The target is a CENP-V/GFA domain-containing protein from Oleispira.

Target sequence: MTNKQALSCQCLCGQTQVAVANPPMLRFHCHCTICQDLYKQPFSDVTVMWAKDATLTQGEQVAYKRPGLLLKRGVCIQCEQPIFATMTLFPGVKLAFVPANRYDDQVRLPQVTAHIFYHRRQSDSDDGLLKVKGFMKSELAISWLIVKSAFTQLFMR

Starting minibinder sequence: QSMKEIIEIVGRAMRERLREMIREARRAYEEGDYKKAKFYIEEVISLIFIAHPVMFELHKMLRAQQ

The predicted pose of the binder on its target:
């Protein structure tokens, strides 16, 4: 069965497209101000996967603001809306991040695990999920969630 | 791959990556771009936070071999 497992993603204007080959390992909400500015929303809803599973299949993206040494956020060159970001942990070890609302089939996405940077929230979320406040606690929590999800996926395939 | 090889590869990769990132932060500071230097140090903190659970998972794997 060809392409039945792959998830199709596109920017808001449709010109930049990404294929996600395997189900994302993790999904979380980020309330940080960078995400609020980038998405023009109270928080981002983001899926996480190995970068090799996310392929730019059409169009182009450019860096949003100053790219980091770890995290490089991309936006569609045409509509300037986010499509995917990468994080290079080590040479040859990369993660990708794709906004959940870029997927054509959002039903196939994992459930949201947590909110991070919740001290920056614009409004309360009454969803029963873990809500992590503070910069240090948020960085620690998301790092643990990512690493545990990555190891589970690596050994459960 | 043996667990010994995995530990050595992961340890070397983390050390080399941290050293590289710290060098870039220092370069930014020396150039007077203090906002960039701060930003890079925040990313060093993020990598250290990632390294911690990676070492914890490796410890679990080693314990399971006993």

All structures and binding outcomes described here were predicted by computer, and none was measured.

## Round 1: M61P

M61P made the modelled interaction far weaker. The binder's M61, late in its second helix, had rested against the target's F155, and the variant could not be placed reliably on the target. Proline lacks both methionine's reach and the backbone NH that a helix uses for hydrogen bonding, so it may have distorted the helix as well as removing a hydrophobic contact. The starting design remained the baseline.

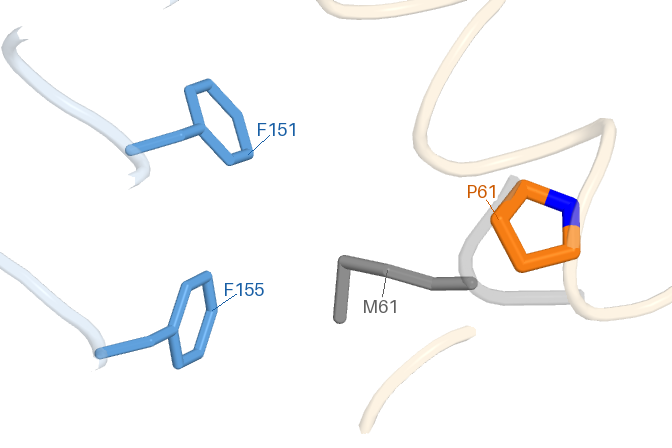
M61P laid onto the earlier design's pose near target F151 and F155, with the old side chain in gray, the new one in orange and target residues in blue. Each close-up shows one of several predicted models, with close polar atoms joined by dashes; the text goes by what most predictions agree on, which may be fewer bonds.

## Round 2: E24H

E24H was predicted to be tolerated, ranking about level with the baseline. In the binder's first helix, histidine lay against the target's L69 just as glutamate had, while the binder's M21 lost touch with target L70. A leucine side chain offers no partner for a charge, which may explain why the acid was dispensable. The mutation was not kept.

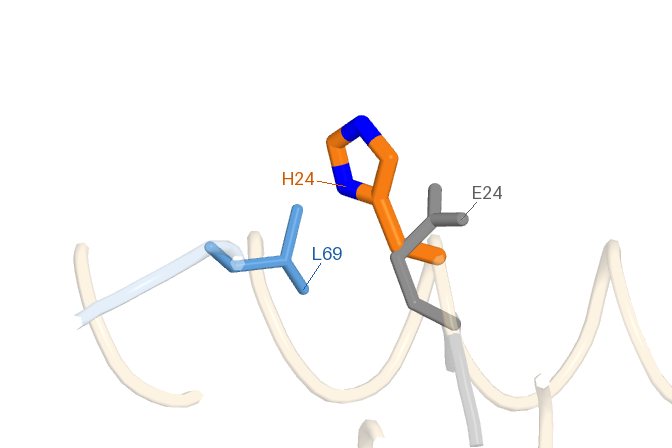
E24H beside the target's L69.

## Round 3: L47F

With L47F, the design ranked better. The leucine, in the second helix, had only grazed the target's L70, L89 and F90, whereas phenylalanine settled against F90. The larger ring plausibly filled spare room in this hydrophobic patch.

Elsewhere, target S143 traded its contact with the binder's I50 for one with P53. The binder's M21 left target L70, and its S46 lost a hydrogen bond to target E139. Despite those losses, L47F entered the baseline.

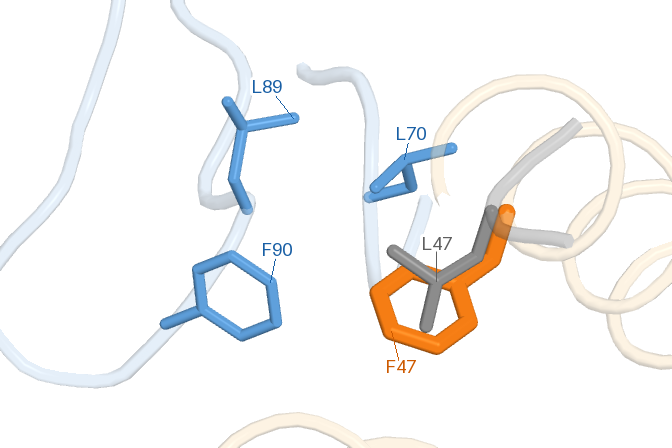
L47F with the target's L70, L89 and F90.

## Round 4: R17I, F49Y and H52A

Together, R17I, F49Y and H52A were predicted to be severely damaging. The binder's R17, in the first helix, had hydrogen-bonded to the backbone of target L69, T88 and L89, which an isoleucine side chain cannot do. In the second helix, F49 had covered target M136, E139 and L140, and H52 had leaned on target W144.

No dependable arrangement of the complex emerged. The lost hydrogen bonds were a likely cause, but this round could not separate the mutations, and all were discarded.

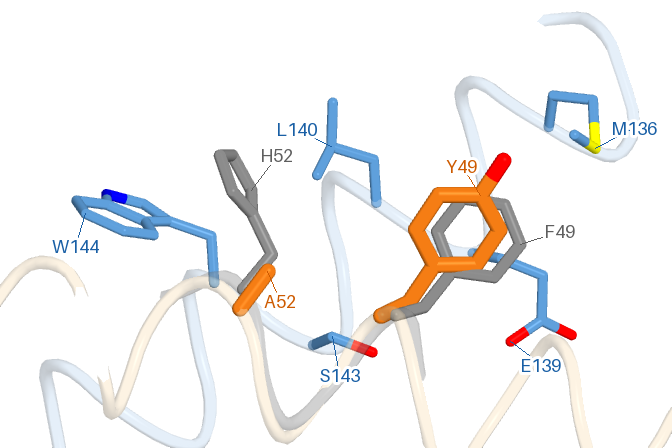
F49Y and H52A with the target's M136, E139, L140, S143 and W144.

## Round 5: Y40W

The Y40W variant was predicted to bind much worse. The binder's Y40, in the second helix, had lain against L69 in a target loop, and with tryptophan there the model found no convincing fit. Both residues are aromatic, but the wider indole may have been too bulky, or the tyrosine hydroxyl may have mattered in a way the contacts did not show. Tyrosine stayed.

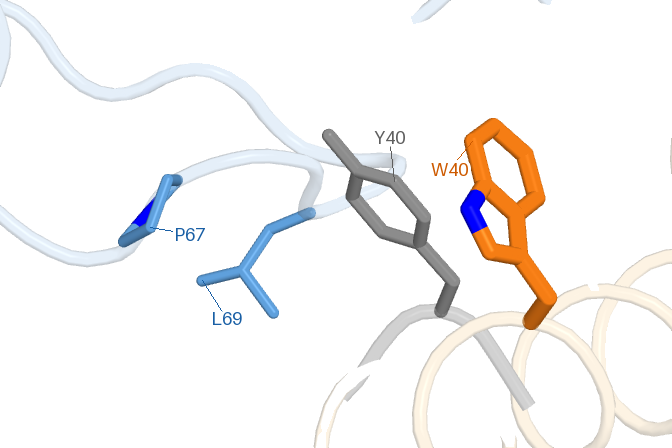
Y40W near the target's P67 and L69.

## Round 6: E57M

E57M strengthened the modelled interaction. Both side chains reached from the binder's second helix to the target's F151, so the partner was the same. A flexible, nonpolar methionine probably suited that ring better than a carboxylate, which is costly to shield from water.

The binder's V10 also gained contact with target F90, its F47 shifted from F90 to target L89, and its S46 recovered the hydrogen bond to target E139. E57M joined L47F in the baseline.

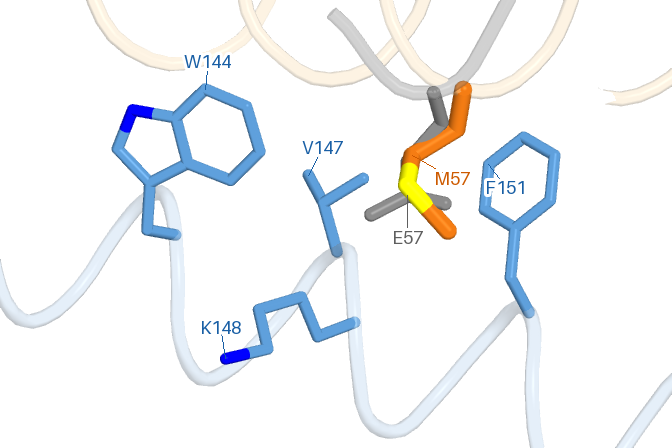
E57M among the target's W144, V147, K148 and F151.

## Round 7: Y40R, L58Y and M61F

The combination of Y40R, L58Y and M61F was far inferior by the score. The binder's Y40 had touched target L69, its L58 target F151, and its M61 both F151 and F155. The variant's position on the target was too uncertain to assign new contacts. Arginine brought a charge beside a leucine, and the added rings may have crowded the target's phenylalanines, but no single mutation could be blamed. None was retained.

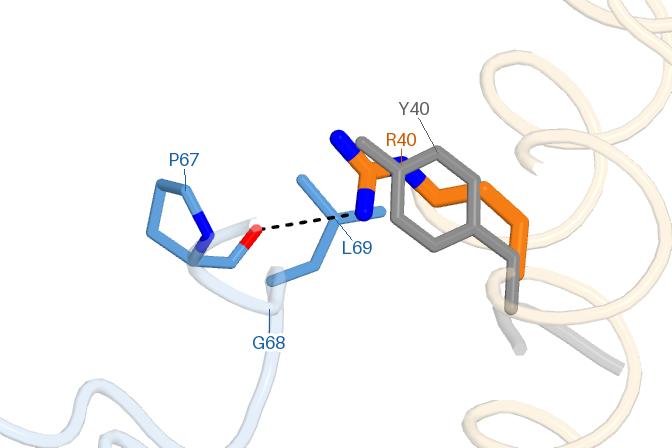
Y40R near the target's P67, G68 and L69.

## Round 8: R17W

R17W ranked far below the baseline. The binder's arginine had been hydrogen-bonding to the backbone of target L69, T88 and L89 while lying along L89 and F90. Tryptophan offers ample hydrophobic surface, but its rigid ring cannot reproduce the spread of donors on a guanidinium group. That probably explains why no credible complex was predicted, and R17 was left in place.

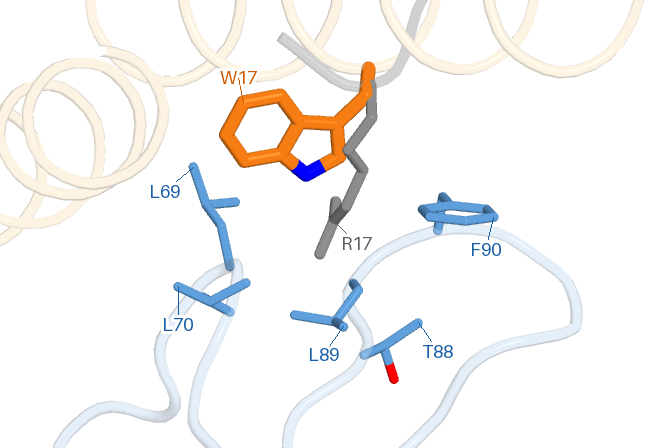
R17W laid onto the earlier design's pose, with target L69, L70, T88, L89 and F90.

## Round 9: S46D

The modelled interaction became much weaker with S46D. The binder's S46, midway along the second helix, had formed a hydrogen bond with the target's E139, and the variant had no trustworthy placement. Aspartate would face that glutamate with a negative charge of its own. Since round 3 had ranked better despite losing this bond, repulsion seems a likelier cause than the missing bond alone. The baseline kept serine.

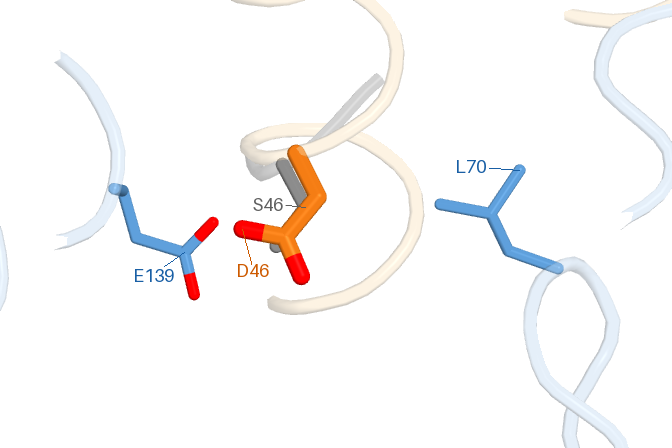
S46D laid onto the earlier design's pose, near target L70 and E139.

## Round 10: D33M, F49R and L58E

A design carrying D33M, F49R and L58E was predicted to bind far worse. D33, in the loop between the binder's helices, had made a salt bridge with target R66, which methionine cannot form. The other mutations put charges where the binder's F49 had met target M136, E139 and L140, and where its L58 had met target F151. Any of these could have left the model unable to settle on a complex, and the set was dropped.

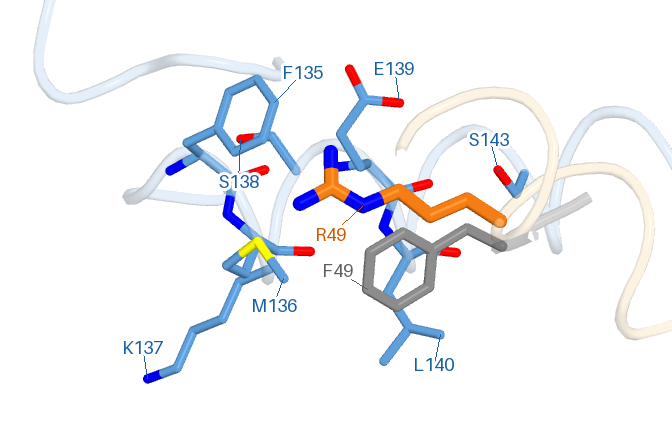
F49R laid onto the earlier design's pose, with target residues F135 through L140 and S143.

## Round 11: K36R, E42K and F49A

K36R, E42K and F49A were jointly predicted to be advantageous. All lay in the binder's second helix. K42 rested against the target's F135, where E42 had held no consistent contact in the baseline, and lysine's long aliphatic stem may suit that ring. A49 kept contact with target E139 but gave up the phenylalanine's contacts with M136 and L140. R36 touched target R66 as K36 had, now with the like charges close together, while the binder's F39 lost contact with R66.

These contacts did not clearly explain the gain, and no mutation could be credited individually. They did suggest that a large ring at position 49 was unnecessary in this combination. All three were carried forward.

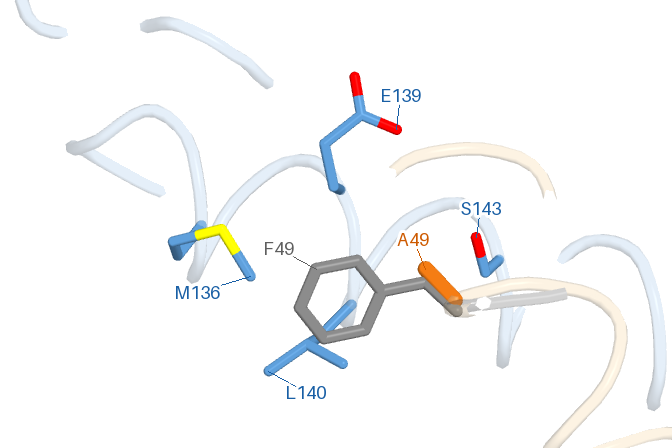
F49A with the target's M136, E139, L140 and S143.

## Round 12: R17I

On its own, R17I was predicted to be highly damaging. The binder's R17 had still been bonded to the backbone of target L69, T88 and L89, and the short, nonpolar isoleucine left no reliable binding arrangement. This mutation could therefore have sufficed to cause the drop in round 4, although the baseline had since changed. Together with R17W, it suggested that hydrophobic contact with target L89 and F90 could not replace those hydrogen bonds. Arginine was retained.

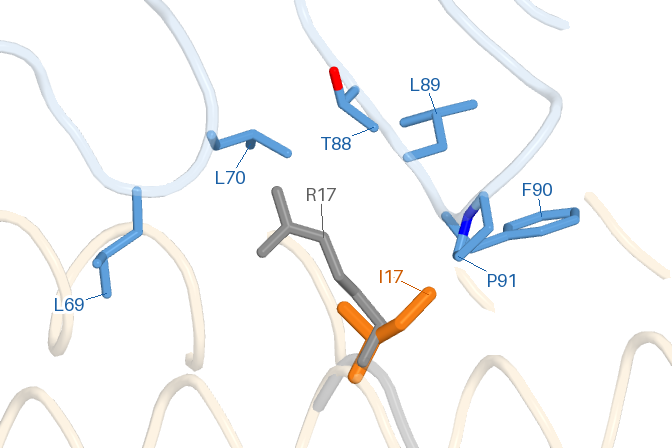
R17I laid onto the earlier design's pose, with target L69, L70 and T88 through P91.

## Round 13: A13Y, E43V and A49H

Combining A13Y, E43V and A49H gave a much worse ranking. The binder's E43, in the second helix, had lain along target G68, L69 and L70 and hydrogen-bonded to the backbone of L69, L70 and L71. Valine cannot make those bonds. The other mutations added bulk where the binder's A13 had touched target F90 and its A49 target E139. With the variant's placement unresolved, their separate effects were unknown, and the baseline stood.

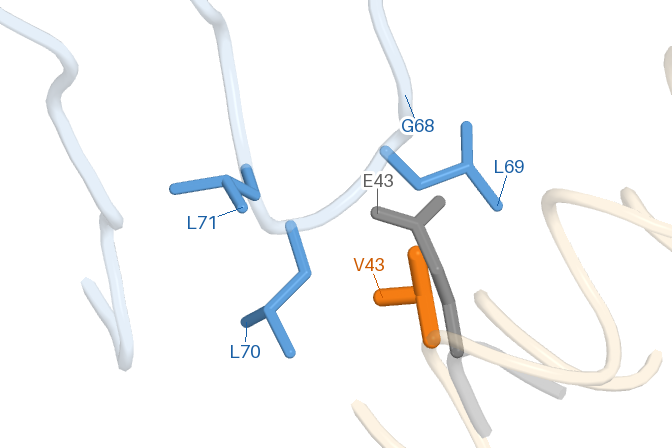
E43V laid onto the earlier design's pose, with target G68, L69, L70 and L71.

## Round 14: E43H

E43H left the design far inferior by the score. Although histidine is polar, it yielded no well-defined complex. The binder's glutamate had presumably been accepting hydrogen bonds from the backbone NH groups of target L69, L70 and L71. A carboxylate can engage several such groups at once, which neither an imidazole nor the valine of round 13 could match. E43 remained.

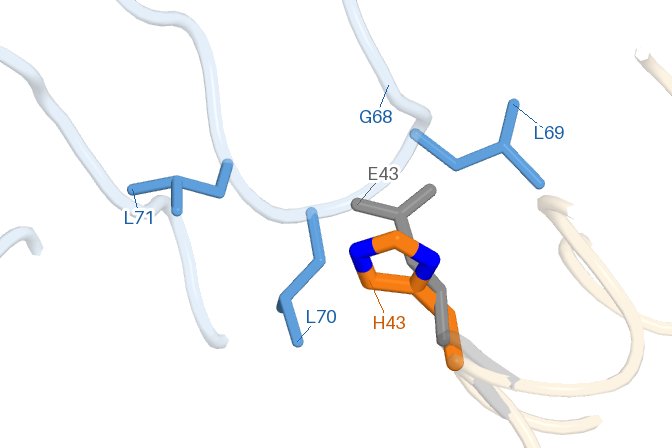
E43H laid onto the earlier design's pose, beside target G68 through L71.

## Round 15: M57L

M57L left the modelled interaction essentially unchanged. The binder's leucine kept methionine's contact with target F151 and also touched W144 and K148, so a broader set of contacts did not translate into a better rank. Read alongside round 6, this suggested that nonpolar character mattered more here than exact shape. The baseline kept methionine.

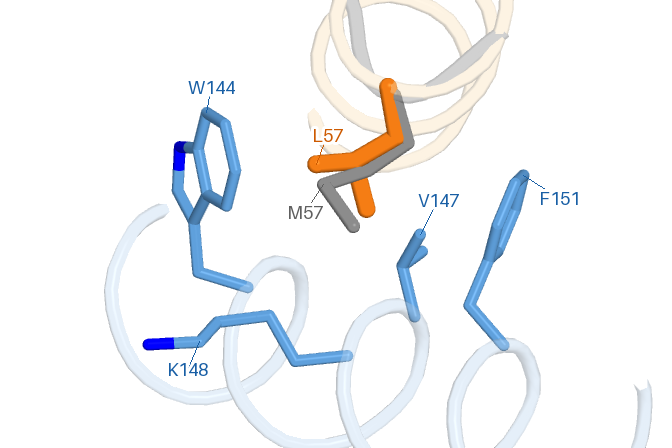
M57L among the target's W144, V147, K148 and F151.

## Round 16: V54I

The ranking stayed about the same with V54I. Valine and isoleucine each met the target's V147 from the binder's second helix, while the binder's I50 gained contact with V147 and lost it with target M87. The site apparently had room for an extra methylene but gained little from it. V54I was not adopted.

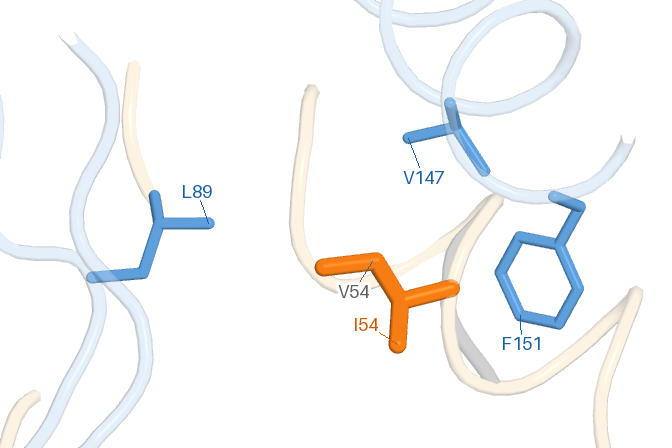
V54I with the target's L89, V147 and F151.

## Round 17: R17W, E24H and I45V

With R17W, E24H and I45V, predicted binding was far worse. The binder's R17 had supplied hydrogen bonds to the target backbone, its E24 had touched target L69, and its I45 had lain against target F135 and M136. The model could not dock the variant with any certainty. On earlier baselines R17W alone had caused a large drop and E24H had been neutral, making R17W the likeliest cause. The effect of I45V remained unknown, and none of the mutations was kept.

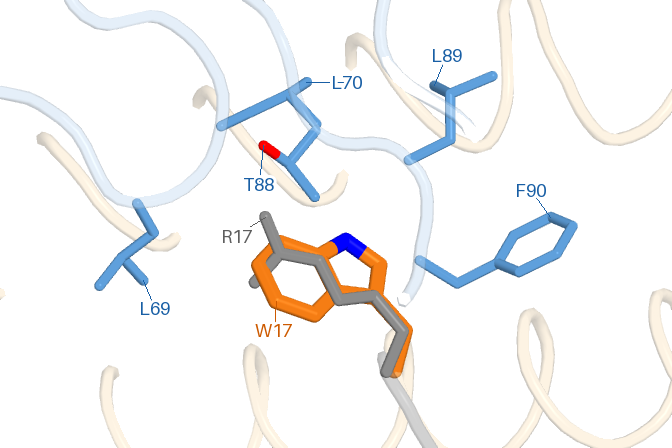
R17W laid onto the earlier design's pose, near target L69, L70, T88, L89 and F90.

## Round 18: P53A

P53A was tolerated in the prediction, with little change in rank. The binder's P53 had nestled against target S143, W144 and V147, and alanine kept the latter two. The binder's M57 gained target W144, while its A49 left target E139 and its I50 left target M87. Alanine generally suits a helix better than proline, but that brought no evident benefit, and the baseline was unchanged.

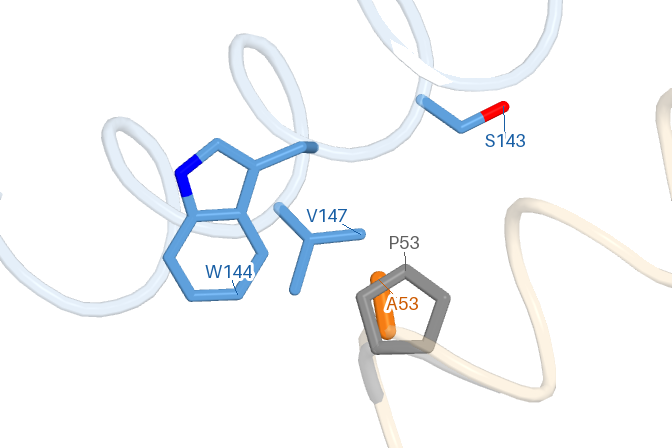
P53A with the target's S143, W144 and V147.

## Round 19: A13I

A13I greatly weakened the modelled interaction. The binder's A13, in the first helix, had sat against the target's F90, and the isoleucine variant had no secure predicted position. Alanine probably allowed a close approach that a branched side chain obstructed. Crowding would also fit the round 13 variant containing A13Y, though other mutations accompanied it there. Alanine stayed.

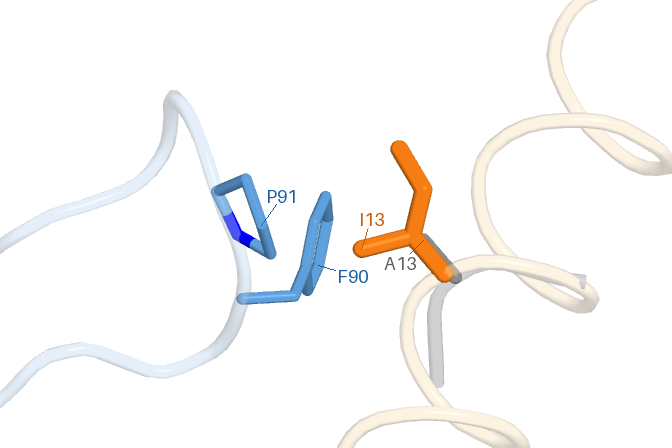
A13I laid onto the earlier design's pose, beside target F90 and P91.

## The final design

The best design was the baseline set in round 11, carrying K36R, E42K, L47F, F49A and E57M. It ranked far better than the starting design, and its interface was predicted with confidence.

Final sequence: QSMKEIIEIVGRAMRERLREMIREARRAYEEGDYKRAKFYIKEVISFIAIAHPVMFMLHKMLRAQQ

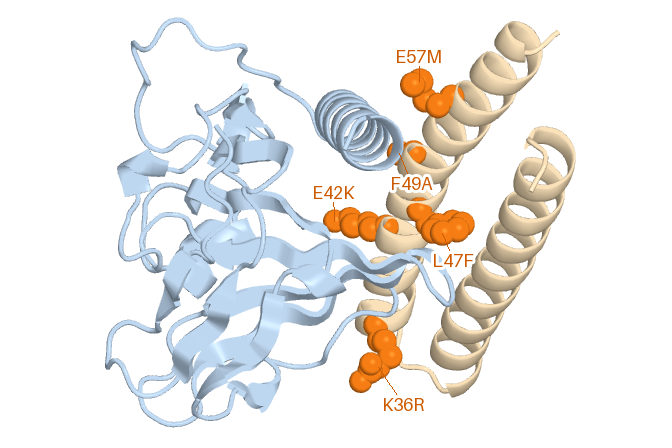
The whole final complex, with the target in pale blue, the binder in pale orange and the side chains that differ from the start as orange spheres.

## What the target wants from a binder

The predictions favored two polar anchors on the target's backbone: the binder's R17, bonded to L69, T88 and L89, and its E43, bonded to L69, L70 and L71. Every variant that replaced either ranked far worse.

Around these anchors, they favored hydrophobic side chains of the right size. Phenylalanine at binder position 47 suited the patch of target L70, L89 and F90, while position 13, against F90, appeared to need a small residue. Beside target L69, tyrosine at binder position 40 was preferred to tryptophan, whereas position 24 accepted glutamate or histidine.

Along the target's helical surface, the predictions favored methionine or leucine at binder position 57, against F151. Valine or isoleucine served at 54, and proline or alanine at 53. The binder's L58 and M61 extended the nonpolar contact over target F151 and F155. Near target E139, neutral serine was preferred to aspartate at binder position 46. The binder's R36, K42 and A49 were supported only as a set, and its D33 salt bridge to target R66 was never tested alone.

The changes to avoid, by these predictions, were replacing either anchor, adding bulk at binder positions 13 or 40, placing an acid opposite target E139, and introducing proline at binder position 61.